# Substitutions in a minibinder against Ignavibacterium chorismate mutase

The target was chorismate mutase from Ignavibacterium, an enzyme that converts chorismate to prephenate. The binder's site combined a highly charged helical surface with a neighboring loop.

Target sequence: MKQEKSNINFDSLTEEQLKLKLDELRKLIDEVDNELKKNLSARVNLIEAVAEIKKYLGSSTFDAKREEEIFNRISDKLEGNKLHYIQNVFERIIDESRSLQRKILGRK

Starting minibinder, 84 residues: QPTYTPEEKLQAAAALRIAMRARRQGRGEEIAEAVIEKVQSQFTPQQLDEPLDDIRDLPREQLVELARRFFEKNVGGDFDALLQ

All structures and binding effects described here were computed, and none is an experimental finding.

At the start, binder leucines L16, L48 and L52 gathered around F62 in the target loop. Arginines R17, R21 and R24 on binder helix 1 formed salt bridges with target E91. Each candidate was made from the baseline, the best design up to that point, and compared with it.

## L52Y

For the L52Y candidate, predicted binding weakened. Binder L52, on helix 3, had rested against target F62, whereas the tyrosine variant could not be placed reliably. A bulky ring may fit this hydrophobic cluster poorly, and leucine was retained.

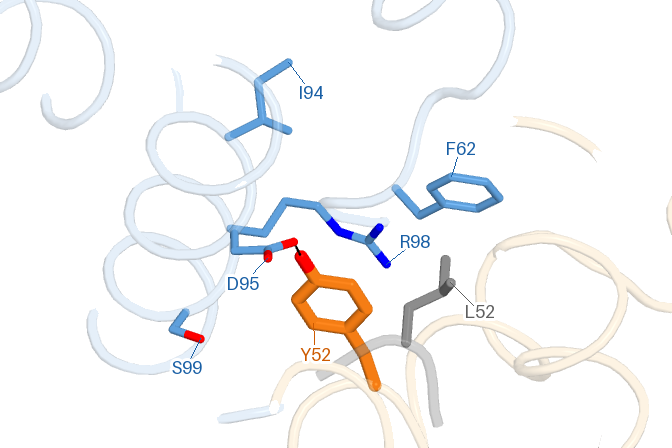
L52Y near target F62 and R98, with the old side chain gray, the new one orange and target residues blue. Throughout, dashed lines are the polar contacts of just the one model drawn; the text goes by what most predictions agree on, which may be fewer bonds.

## D49E

The D49E candidate was predicted to be the stronger binder and became the baseline. On binder helix 3, aspartate had hydrogen-bonded to target T61 and the backbone of T61 and F62. Glutamate kept the T61 backbone bond, hydrogen-bonded to target S60 and formed a salt bridge with target R107. Its extra methylene probably supplied the reach.

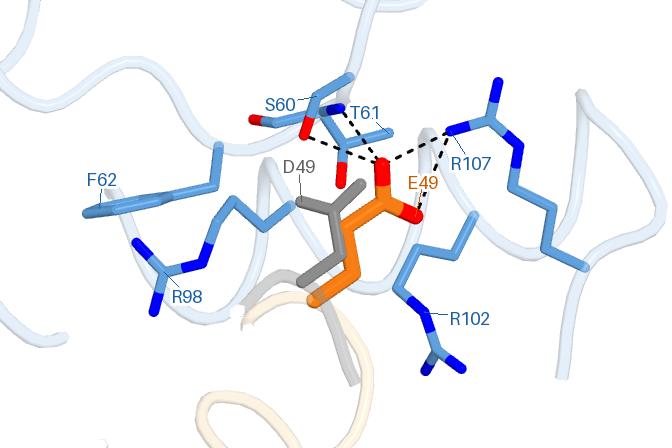
D49E with target S60, T61, F62 and R107.

## E49M

For E49M, the prediction was a large loss of affinity, so glutamate stayed. No dependable bound arrangement emerged. Methionine has similar length but lacks the carboxylate that engaged target S60, T61 and R107, suggesting that reach alone was insufficient.

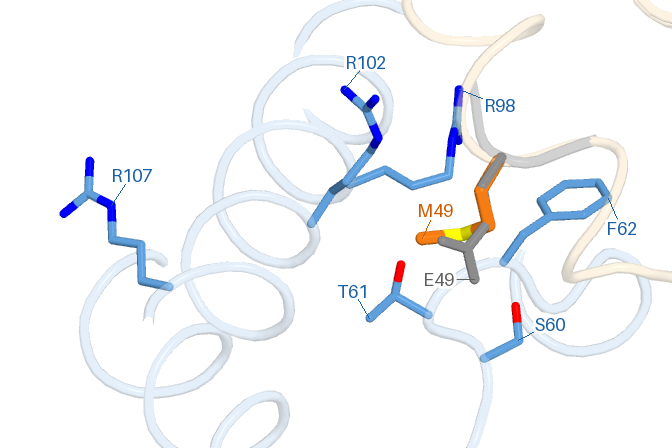
E49M with target S60, T61 and R107.

## R24H

Relative to the baseline, R24H seemed to disfavor the modelled complex and was dropped. Binder R24 had extended from helix 1 along target F71 and Q87 and paired with E91. The variant's placement was uncertain, but a shorter, mostly neutral histidine would probably struggle to do both.

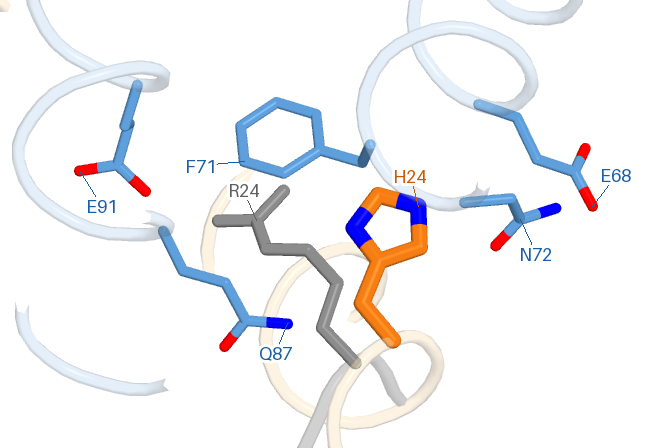
R24H with target F71, Q87 and E91.

## E49Y and E50Y

The candidate combining E49Y and E50Y performed worse than the baseline in prediction and was set aside. On binder helix 3, E49 had held the target loop, while E50 only grazed target R102. The tyrosines had no trustworthy modelled position. Losing the E49 carboxylate was a plausible cause, although the two effects could not be separated.

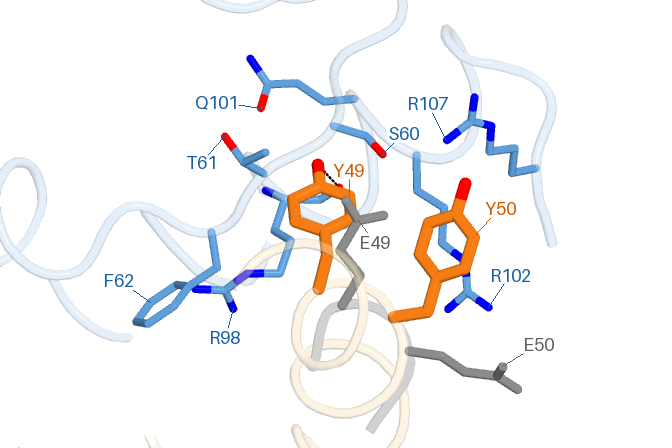
E49Y and E50Y with target S60, T61, R102 and R107.

## R17H

With R17H, computed binding strength fell, and arginine was kept. Binder R17 had formed salt bridges with target E91 and D95, despite lying near the positive target R98. Histidine still touched E91 and hydrogen-bonded to it but made neither bridge. Added helix 3 contacts with target S99 and R102 apparently did not compensate.

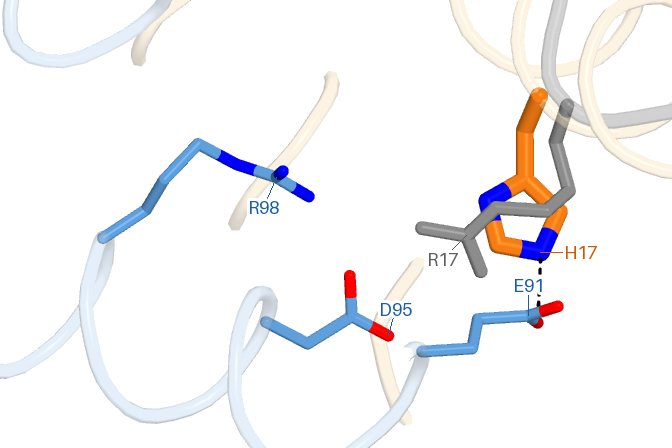
R17H with target E91, D95 and R98.

## R56K

The R56K candidate was modelled as the stronger binder and was carried forward. On binder helix 3, arginine had paired with target E96 and hydrogen-bonded to S99, but sat close to the like-charged target R92. Lysine kept only the contact with target D95, while binder D53 settled against target R102. Relief of repulsion may have outweighed the lost bonds.

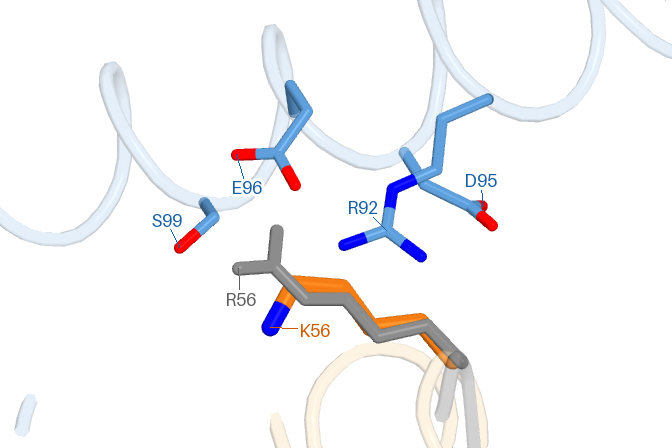
R56K with target R92, D95, E96 and S99.

## Y4H

For Y4H, the prediction was essentially unchanged affinity, and the baseline stood. Neither side chain at this binder loop position engaged the target consistently. Binder D53 lost its packing against target R102 at no evident cost.

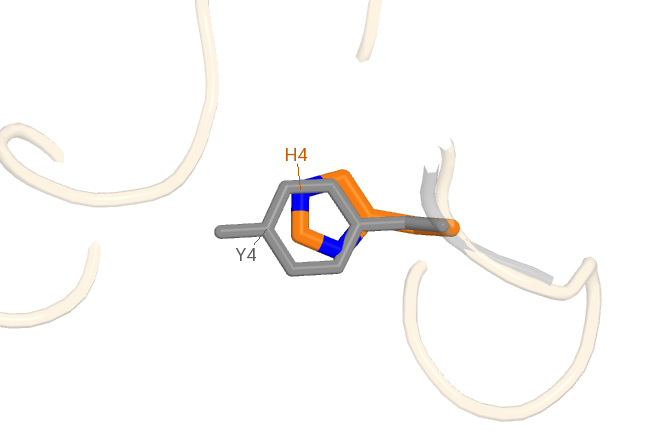
Y4H, with no target residue close enough to draw.

## Q40L

Q40L appeared to favor complex formation in the model and joined the baseline. Glutamine on binder helix 2 had only brushed target A64, whereas leucine nestled against it. A nonpolar side chain probably suited alanine's methyl group better than an amide did.

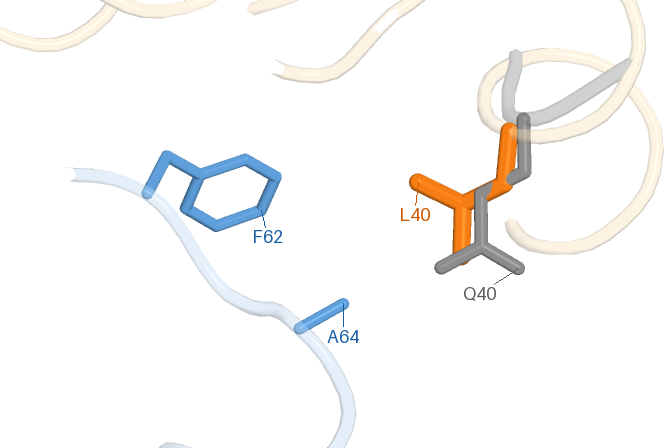
Q40L with target F62 and A64.

## R21L

The R21L candidate was predicted to perform far worse than the baseline and was discarded. Binder R21 had lain against target E91 in a salt bridge, while leucine made only glancing contact with target N88 and E91. The remaining helix 1 arginines apparently could not cover for the lost charge and reach.

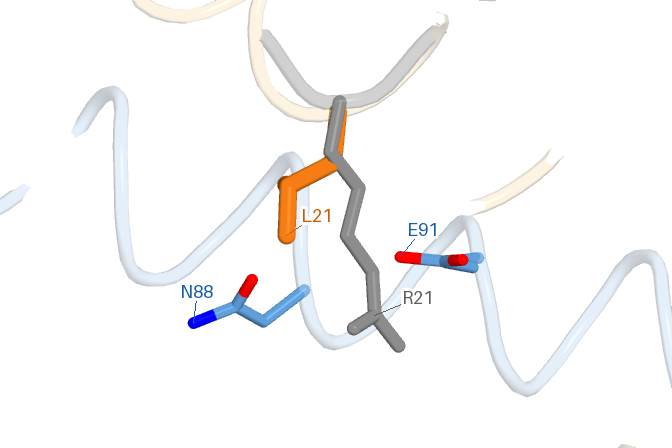
R21L with target N88 and E91.

## E37D and F71V

With binder substitutions E37D and F71V together, expected binding strength held about level, and neither was adopted. These positions, on helices 2 and 4 respectively, had no persistent target contact before or after.

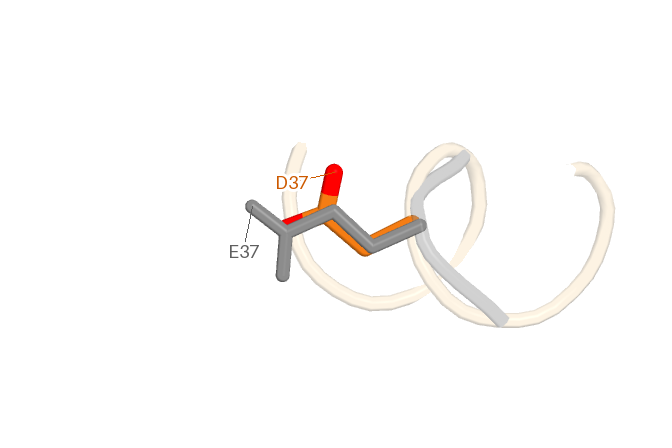
E37D, with no target residue within drawing range.

## E61A

The E61A candidate was predicted to bind about as strongly as the baseline, which stayed in place. Neither glutamate nor alanine at this binder helix 4 position made lasting contact with the target, so the charge seemed dispensable.

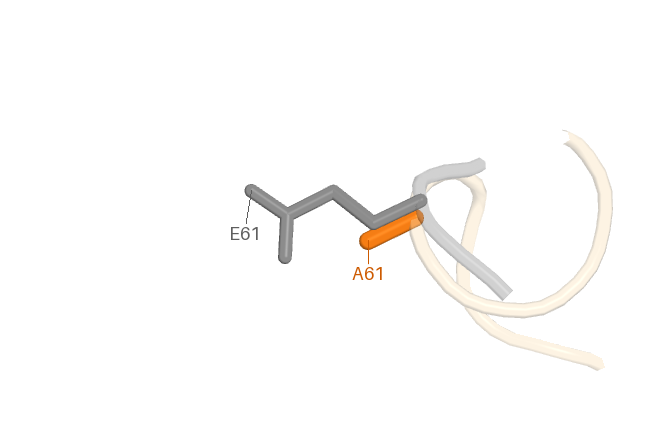
E61A, with no target residue near enough to show.

## L48R

For L48R, the computed outcome was a large loss of affinity, and leucine remained. Binder L48, on helix 3, had leaned on target F62, and the arginine variant yielded no reliable complex. A long, charged side chain probably disrupted the nonpolar cluster around that ring.

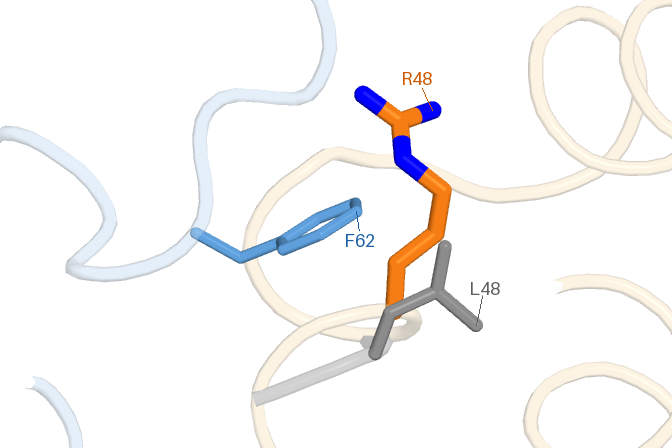
L48R with target F62.

## Q25R and E49D

Together, Q25R and E49D seemed to disfavor the predicted complex and were not kept. On binder helix 1, R25 replaced faint contacts with target H84 and Q87 by a hydrogen bond to N88. Binder D49 regained its original loop bonds but lacked the salt bridges that E49 by then made with target R102 and R107. Hydrogen bonds to target S60 from binder E49 and the P45 backbone also disappeared. The result agreed with the earlier preference for glutamate, though the share of Q25R was unknown.

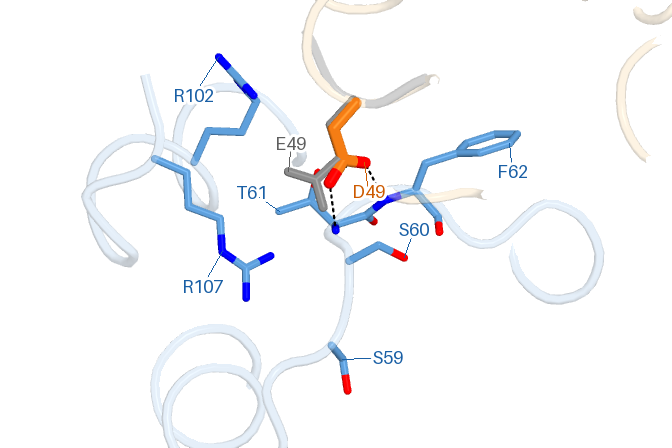
E49D with target S60, T61, F62, R102 and R107.

## R17E and D53F

The candidate carrying R17E and D53F fared far worse than the baseline in prediction and was rejected. Its bound geometry was unresolved. R17E put a negative charge where the binder had faced target E91 and D95. D53F removed a helix 3 carboxylate that had bonded to target S99 and R102. Either or both could have been responsible.

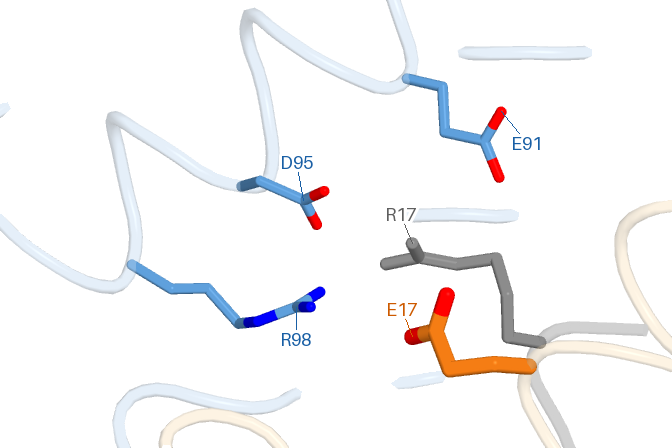
R17E with target E91, D95 and R98.

## E37D and D54I

With E37D and D54I together, predicted binding strengthened, and both entered the baseline. Neither binder position, on helices 2 and 3 respectively, held a stable target contact before or after, so contacts did not explain the gain. Neither substitution was tested alone.

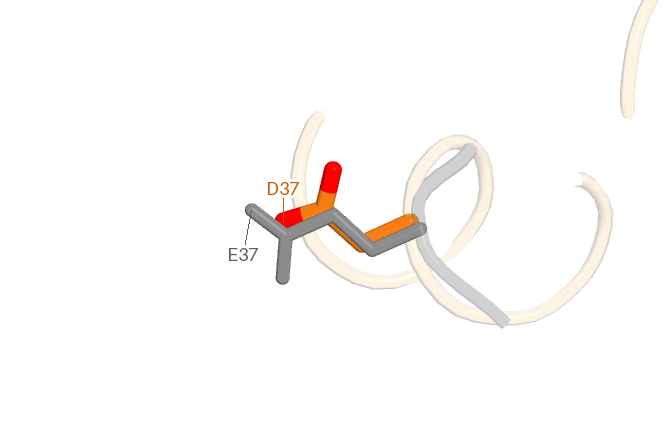
E37D, with no target residue close enough to appear.

## L52F

The L52F candidate was modelled as the weaker binder, and leucine stayed. Phenylalanine still met target F62, but contacts shifted elsewhere. Binder R23 paired with target E68, and binder E49 traded packing against target S60 for contact with R102 and a further hydrogen bond to T61. Since tyrosine had also lost here, ring bulk seemed a likelier problem than the hydroxyl alone.

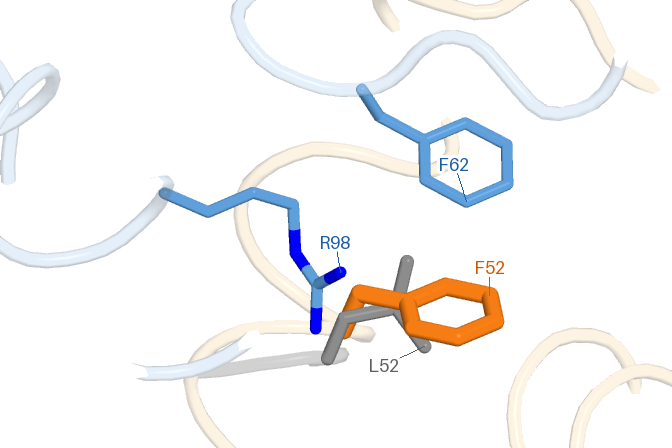
L52F with target F62 and R98.

## The final design and the target's preferences

The best design carried E37D, Q40L, D49E, D54I and R56K. It was predicted to bind far better than the starting design, with a confidently modelled interface.

Final sequence: QPTYTPEEKLQAAAALRIAMRARRQGRGEEIAEAVIDKVLSQFTPQQLEEPLDIIKDLPREQLVELARRFFEKNVGGDFDALLQ

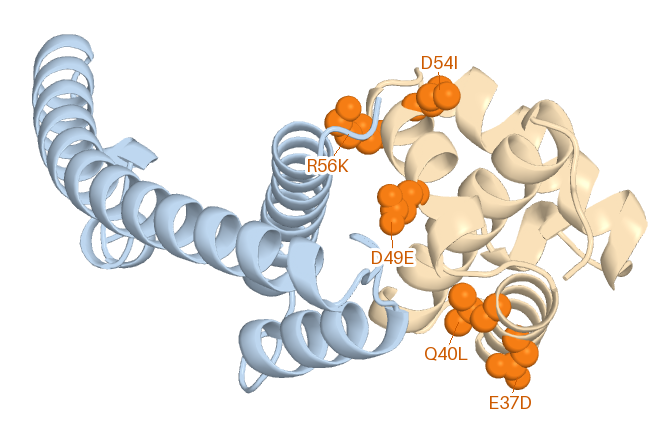
The final complex, with the target pale blue, the binder pale orange and side chains that differ from the start as orange spheres.

The predictions favored aliphatic side chains around target F62, supplied by binder L16, L48 and L52, with binder L40 against target A64. They also favored arginines at binder positions 17, 21 and 24 around target E91, with R17 extending to target D95.

On binder helix 3, the preferred residue at 49 was glutamate, which reached both the target loop and target R102 and R107. Lysine was preferred to arginine at binder position 56, near target R92. Binder D53 met target S99 and R102, and binder D57 paired with target R92, though neither aspartate, nor L16, was tested individually.

The predictions argued against aromatic rings at binder position 52, arginine at 48, a shorter or uncharged residue at 49, and removing positive charge from the arginines facing target E91.